Minibinder substitutions against a DUF2383 domain protein from Loktanella

A tryptophan stands out on the largely helical binding site of this target, a DUF2383 domain-containing protein from Loktanella. A 64-residue minibinder meets the site mainly through its second helix. All structures and effects described here come from computation, and none has been measured.

Target sequence: MPTDTRHVLHTIHTATNDILSGYDTMVERAEPEILPTVRDLQRMHREHAAAQANWLSRFAESGEDDESFQGSVNQAVVTIRDWITGLDENALSAVRDGEQKLLDVYDSTMTDWTVDGDADISDGLTRQFAEIEDKVAALPER

Starting binder: EEERRRRLAELARRAEERAERLREENGVSASVVALYLFFFIYFLPLSDDPEAFFDEFLRRIENV

In silico complex, binder last:
């Protein structure tokens, strides 16, 4: 079997939680002119992560923890959060680039997915993808 | 597999070093550089082409 549903969800959910860690910091540091934009994105990703967690609960567990490269890198990233002291509209192109990378993760993971029997999850993830695309279209390039 | 992990760790280390140097320079937006590094580190293991992702990261932080 190619990629199964649990793997697809786990990969997308990991990426969603990672970007949410960024949004949690960004909401704390955003200047007023971009705060509404950053809060809206944070809210969207929180809703996406909750739906993903609910779908994942249908599968026997798991393992949740993949001890991964990511685990050791997370400590260095916590240190970097101390560098962020204020974010203005110049940060929005970085936000756009991060969202585009998340879309790439959805796209690449779902391309090899055999959706036999999980059409509701497939429809849900496709809707999440479209919502992210709409947000990216409203963010500045650069 | 072990080779891939080692290459990703090296790219992450290089990204951190470059970002730290830029953070210490006057006139650089350290907050935006840190945000790019943050996204780079989190998405690096998920990238289909990590070398290209690193090159784009460098290009972005040098034009902040």
């Amino acid at each position: 079997m190619p990629t199964d549903t649990r793997h697809v969800l786990h990969t997308i959910h990991t990426a969603t939680n990672d970007i949410l860690s960024g949004y949690d910091t960004m909401v704390e540091r955003a200047e007023p002119e971009i705060l509404p934009t950053v809060r809206d994105l944070q809210r969207m990703h929180r809703e996406h992560a909750a739906a993903q967690a609910n779908w994942l609960s249908r599968f026997a567990e798991s393992g949740e923890d993949d001890e991964s490269f990511q685990g050791s890198v997370n400590q260095a990233v916590v240190t970097i959060r101390d560098w962020i002291t204020g974010l203005d509209e110049n940060a929005l192109s970085a936000v756009r680039d991060g969202e585009q990378k998340l879309l790439d993760v959805y796209d690449s993971t779902m391309t090899d997915w055999t959706v036999d029997g999980d059409a509701d999850i497939s429809d849900g993830l496709t809707r999440q993808f479209a919502e992210i695309e709409d947000k990216v279209a409203a963010l500045p390039e650069r | 597999e072990e080779e891939r992990r080692r290459r990703l760790a090296e790219l992450a280390r290089r990204a951190e070093e470059r970002a730290e140097r830029l953070r210490e320079e006057n006139g650089v937006s350290a907050s935006v550089v840190a945000l790019y590094l943050f996204f780079f580190i989190y998405f690096l293991p998920l990238s289909d082409d990590p070398e290209a992702f690193f090159d784009e990261f460098l290009r972005r932080i040098e034009n902040v």

Substitutions are always in the binder, and the residues they touch are the target's. Each design is built on the current lead, initially the starting binder, and compared with it.

1. Binder Leu35 rests on target Met26 and Ala94, Phe38 on Ser21, Gly22 and Val77, and Leu46 on Ala15 and Val105. Do L35I, F38M and L46I weaken predicted binding? No, they strengthen it, and all are carried forward. Ile35 adds Leu87, while Met38 loses Ser21 and Ile46 loses Ala15. Branched isoleucine may fit the hydrophobic patch around Leu87 better, though its contribution is not isolated.

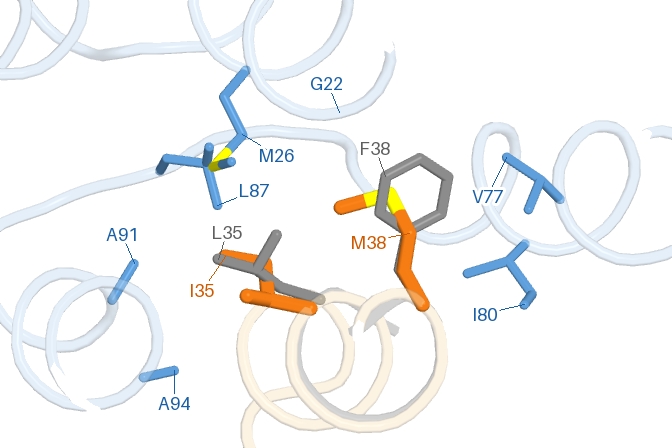
L35I and F38M near target Met26, Val77, Leu87 and Ala94, with old side chains in gray, new ones in orange and target residues in blue. Each close-up shows one of several predicted models, with close polar atoms joined by dashes; some don't hold up in repeat predictions, and the text doesn't count them.

2. Binder Glu20 lies against target Trp83, and Tyr42 against Asp18, Val73 and Val77. Assume E20F and Y42V are introduced: is binding predicted to drop? No, it is predicted to rise, making this the current lead. Phe20 stays on Trp83, and Val42 shifts to Ala15, Asp18 and Ile19. Ring packing on the tryptophan or reduced bulk at 42 could each help.

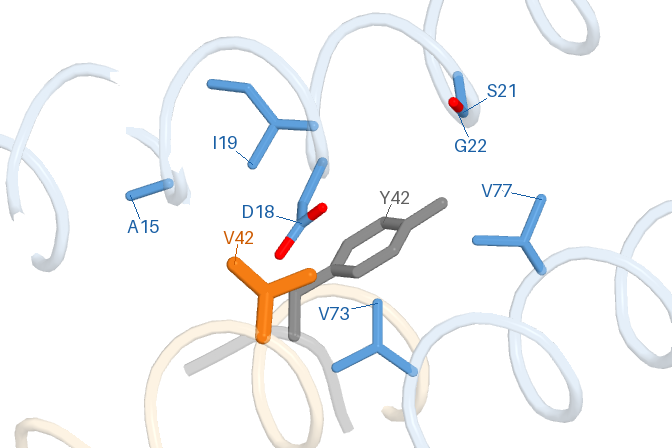
Y42V with target Ala15, Asp18, Ile19, Val73 and Val77.

3. Binder Val32 touches target Ala91, Ile35 sits among Met26, Leu87, Ala94 and Val95, and Tyr36 packs on Ala94 and hydrogen-bonds to Asp97. With V32E, I35L and Y36E, would binding suffer? Yes, badly in the prediction, so the lead stands. Glu32 gains a salt bridge to Arg142, but Leu35 loses Leu87 and Val95, and Glu36 replaces a hydrogen bond with a negative charge beside Asp97. Poorer packing and repulsion plausibly outweigh the gain.

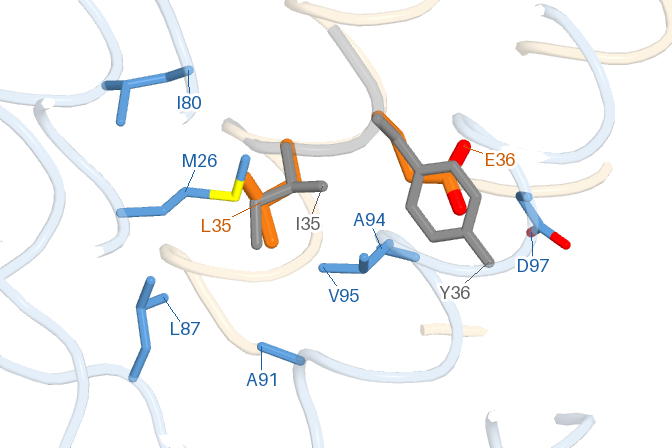
I35L and Y36E with target Met26, Leu87, Ala94, Val95 and Asp97.

4. Binder Ala34 nestles against target Ile80, Trp83 and Ile84, Ile35 occupies its hydrophobic patch, and Ile41 contacts Phe69, Ser72, Val73 and Ala76. Which way, if any, would A34M, I35E and I41M move predicted binding? Sharply downward, and the lead is unchanged. The complex cannot be modelled reliably, so the new contacts are unknown. Burying a charge at 35 is a likely cost, as is crowding at 34.

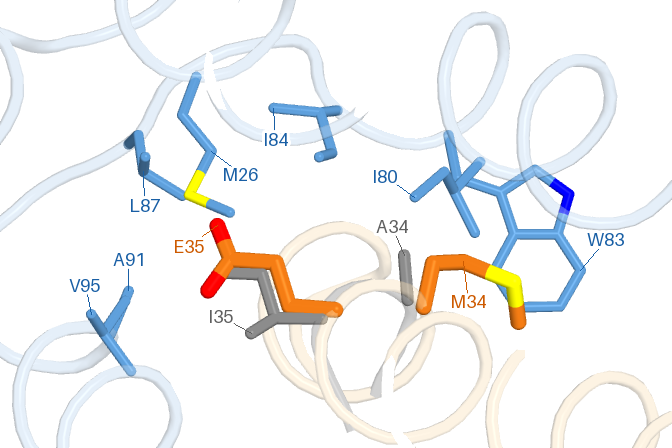
I35E and A34M laid onto the earlier design's pose, near target Met26, Ile80, Trp83, Ile84 and Leu87.

5. Binder Ala34 sits by target Ile80, Trp83 and Ile84, and Ile41 spans Phe69 to Ala76. Before A34P and I41Y go on an order sheet, are they expected to hurt binding? Yes, predicted binding falls, and neither is kept. Pro34 loses Ile80, and Tyr41 loses Phe69 and Val73. Proline may distort the helix, and the tyrosine ring may fit this surface poorly.

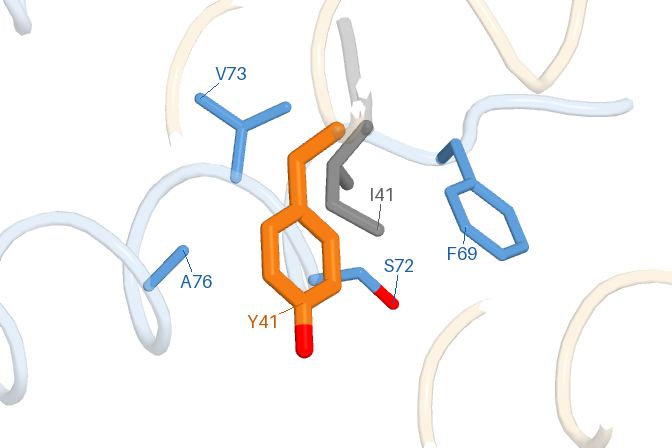
I41Y with target Phe69, Ser72, Val73 and Ala76.

6. Binder Phe20 lies on target Trp83, loop residue Ser29 has no lasting contact, and Met38 now touches Ile19 and Ile80. Do F20R, S29N and M38F make a weaker predicted binder? A stronger one, in fact, which becomes the current lead. Arg20 keeps Trp83, and Asn29 grazes Asp88 and Asn90. Phe38 adds Gly22, Met26, Ala76 and Val77, suggesting that a ring fills this space well. Since design 1 improved while removing that ring, the benefit may depend on its neighbors or come from the other substitutions.

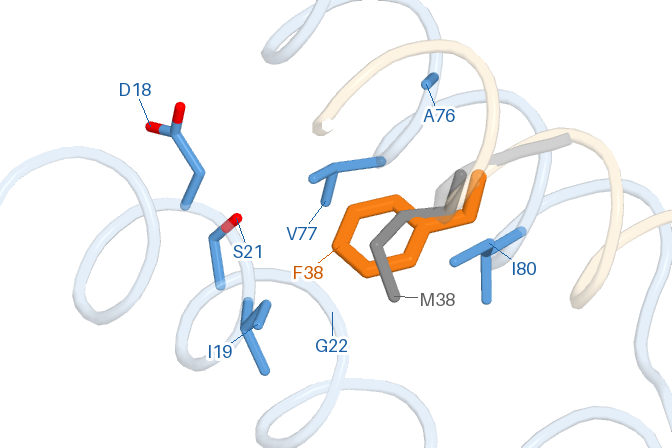
M38F with target Ile19, Gly22, Ala76, Val77 and Ile80.

7. Binder Arg20 rests on target Trp83, Phe38 reaches from Ile19 across to Ile80, and Ile41 covers Phe69 and Val73. Suppose R20L, F38M and I41R are made: is binding predicted to drop? Yes, and the lead stays. Leu20 retains Trp83, but Met38 holds only Ala76 and Ile80. Arg41 forms a backbone hydrogen bond with Ser72 while leaving Phe69 and Val73. Thinner hydrophobic packing is the likely cause.

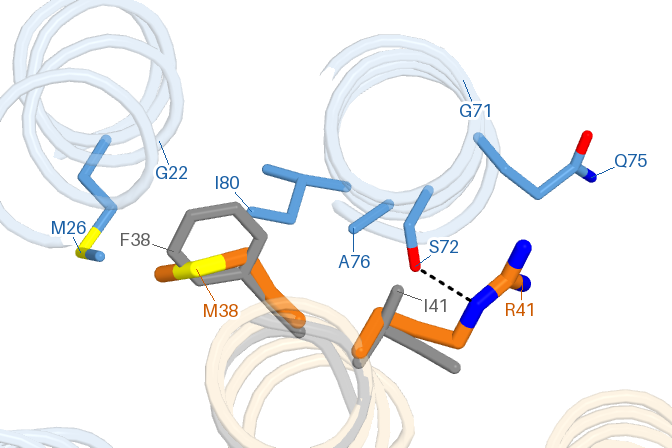
F38M and I41R with target Gly22, Met26, Ser72, Gln75, Ala76 and Ile80.

8. Binder Ala34 contacts target Trp83 and Ile84, while Phe43 sits among Ile19, Lys101, Leu102 and Val105. If A34M and F43W were made, would binding suffer? Yes, the predicted loss is large, and both are dropped. Met34 keeps the same partners, and Trp43 even adds Ala15 and a hydrogen bond to the Gly98 backbone. Small losses elsewhere hardly explain the result, but the extra bulk may prevent close seating.

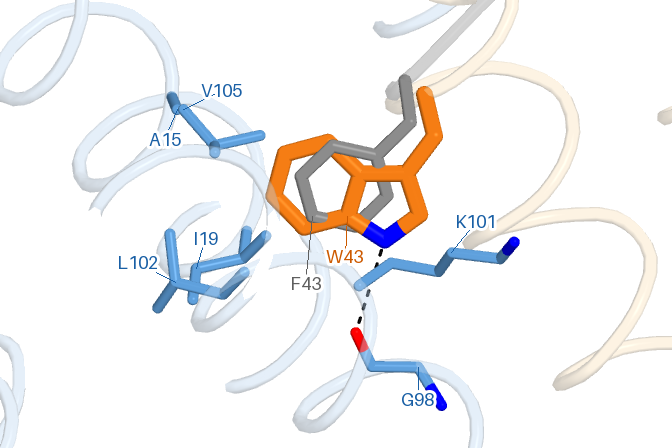
F43W with target Ala15, Ile19, Gly98, Lys101, Leu102 and Val105.

9. Binder Ile41 and Pro45 both touch target Phe69, and Arg60 forms a salt bridge with Asp97. In what direction would I41V, P45K and R60K move binding? It is predicted to stay about level, so the lead remains. Val41 loses Phe69 but keeps Ser72, Val73 and Ala76. Lys45 adds a salt bridge to Asp18, and Lys60 preserves the one to Asp97. Small gains and losses may cancel.

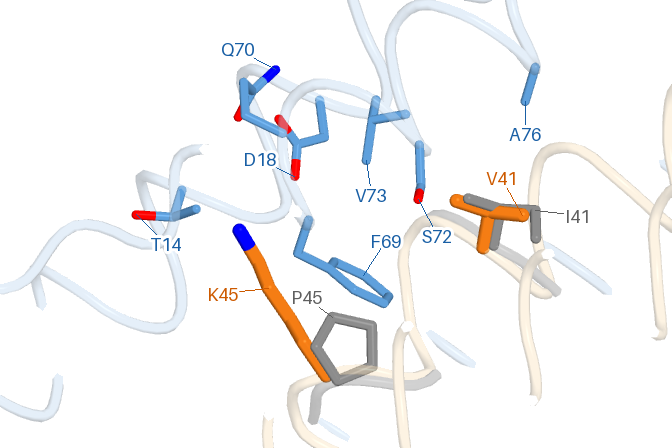
I41V and P45K with target Asp18, Phe69, Ser72, Val73 and Ala76.

10. Binder Leu8 touches target Phe69, Ala30 brushes Trp83, and Ile35 contacts Met26, Ile84, Leu87, Ala94 and Val95. Before ordering L8I, A30R and I35A, should we expect harm to binding? Yes, the prediction is far worse, and none is adopted. Ile8 and Arg30 behave much like their predecessors, whereas Ala35 only skims Ala94. Emptying that hydrophobic patch is the likeliest explanation.

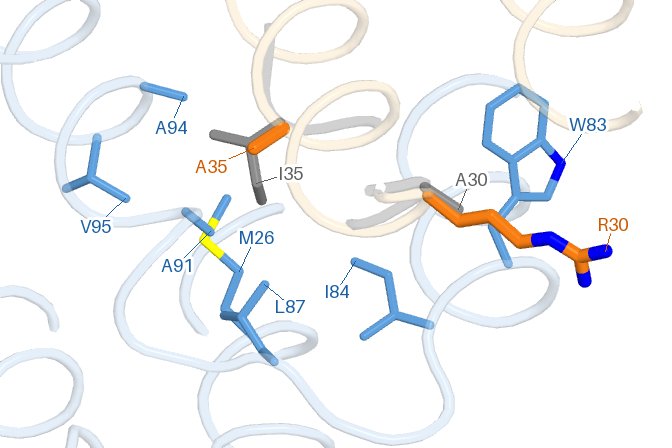
I35A and A30R with target Met26, Trp83, Ile84, Leu87, Ala94 and Val95.

11. Binder Arg20 packs against target Trp83, Leu44 against Phe69, and the terminal Val64 just reaches Arg142. Would R20K, L44M and V64A weaken the binder? Its predicted binding is roughly equivalent, and the lead holds. Each replacement keeps its partner, probably because lysine and methionine offer similar nonpolar surface and position 64 contributes little.

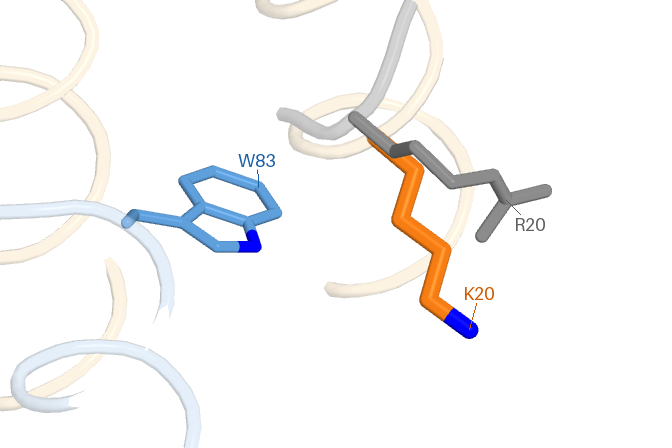
R20K beside target Trp83.

12. Binder Arg23 lies on target Trp83, Ile41 on the Phe69 to Ala76 stretch, and Val42 on Asp18. Assume R23A, I41V and V42P are introduced: does predicted binding drop? Yes, steeply, leaving the lead in place. The partners persist and Pro42 adds Val73, so contacts reveal little. Val41 was tolerated in design 9, which points toward proline straining the helix or alanine covering less of Trp83.

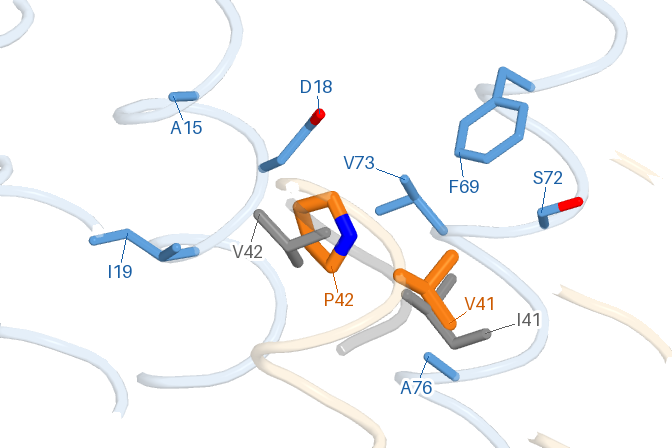
I41V and V42P with target Asp18, Phe69, Ser72, Val73 and Ala76.

13. Binder Ala19 touches target Trp83, Phe39 packs against Ile19, Met26 and Gly98, and Leu44 meets Phe69. With A19M, F39S and L44K, would binding suffer? Yes, severely by prediction, and the design is set aside. No dependable bound arrangement emerges. Serine probably leaves a cavity where the ring was, though bulk at 19 or charge at 44 may contribute.

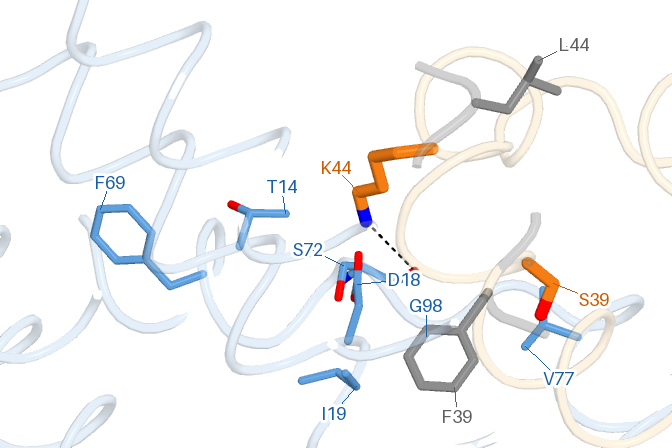
F39S and L44K with target Asp18, Ile19, Phe69 and Gly98.

14. Binder Asn29 grazes target Asp88 and Asn90, Ile41 spans Phe69 to Ala76, and Phe43 contacts Ile19, Lys101, Leu102 and Val105. Which way would N29D, I41L and F43L push predicted binding? Neither way appreciably, so the lead is retained. Asp29 sits near the like charge of Asp88, Leu41 keeps only Ala76, and Leu43 keeps Lys101 and Leu102. These contacts would suggest a loss; leucine may simply supply enough hydrophobic bulk.

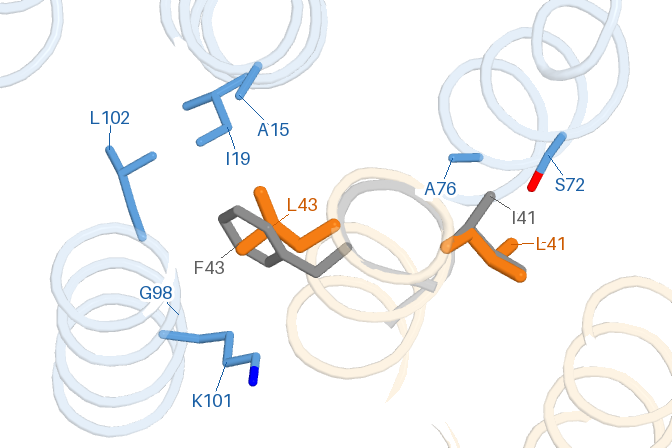
F43L and I41L with target Ile19, Ser72, Ala76, Lys101 and Leu102.

15. Binder Ala19 sits against target Trp83, and Ile46 against Thr11 and Val105. If A19S and I46L are up for ordering, are they expected to hurt? No, they are essentially neutral in the prediction, and the lead stays. Ser19 keeps Trp83, and Leu46 keeps Val105 while losing Thr11. Similar side-chain sizes probably explain the tolerance.

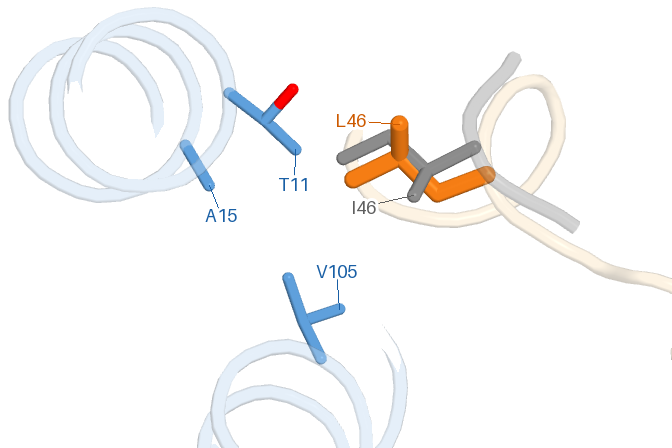
I46L with target Thr11, Ala15 and Val105.

16. Binder Val32 touches target Ala91, Leu37 scarcely reaches Thr79, and Arg60 pairs with Asp97. Do V32S, L37Y and R60D weaken predicted binding? No, they strengthen it, giving a new lead. Ser32 hydrogen-bonds to the Asn90 backbone, and Tyr37 spreads over Ala76, Thr79, Ile80 and Trp83. Asp60 trades its salt bridge for a like charge near Asp97 and a backbone hydrogen bond with Arg142, while binder Glu56 pairs with target Lys101. The tyrosine's broad packing is a plausible, though unisolated, source of the gain.

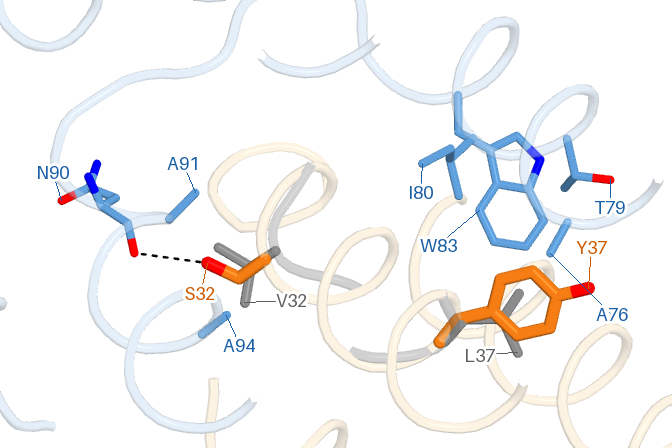
L37Y and V32S with target Ala76, Thr79, Ile80, Trp83, Asn90 and Ala91.

17. Binder Ser32 bonds to the backbone of target Asn90, Tyr36 hydrogen-bonds to Asp97 and Arg142, and Pro45 touches Phe69. Suppose S32E, Y36E and P45K are made: is binding predicted to drop? Yes, and the lead is kept. Glu32 bonds to Ser93 instead, and Glu36 and Lys45 form salt bridges with Arg142 and Asp18 respectively. Yet Glu36 again sits beside Asp97. Lys45 was tolerated earlier, so suspicion falls on the glutamates, which also appeared together in design 3.

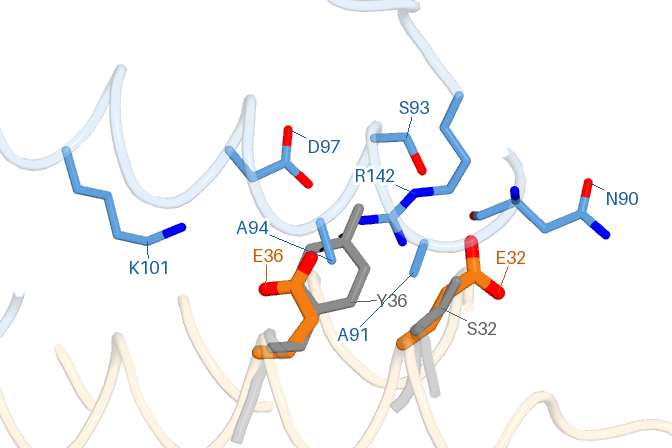
Y36E and S32E with target Asn90, Ser93, Ala94, Asp97 and Arg142.

Design 16 is the best overall, with a confidently modelled interface and predicted binding far better than the start. Its net substitutions are E20R, S29N, V32S, L35I, L37Y, Y42V, L46I and R60D.

Final binder: EEERRRRLAELARRAEERARRLREENGVNASSVAIYYFFFIVFLPISDDPEAFFDEFLRDIENV

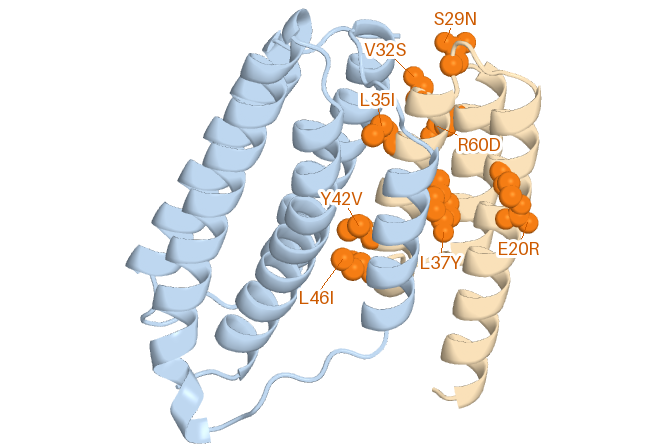
The whole final complex, with the target in pale blue, the binder in pale orange and side chains that differ from the start as orange spheres.

Against this target, the predictions favor a largely hydrophobic second helix, although substitutions were always tested in groups and individual roles are inferred. Its center is binder Ile35, against target Met26, Leu87, Ala94 and Val95, together with Phe38 and Phe39 near target Ile19. Binder positions 41, 43, 44 and 46 extend the packing toward target Phe69 and Val105, and accept some similar hydrophobic replacements.

Around target Trp83, the favored binder has alanine at 34, tyrosine at 37, a small residue at 19 and long side chains at 20 and 23. Near target Asn90 and Asp97, it places the hydroxyls of Ser32 and Tyr36 for hydrogen bonds.

The predictions disfavor designs that shrink binder positions 35 or 39, put charge at 35, add bulk at 34, introduce proline at 34 or 42, or carry glutamates at 32 and 36. Tyrosine or arginine at 41 and tryptophan at 43 are also suspect. No added salt bridge makes up for disturbed packing in these designs.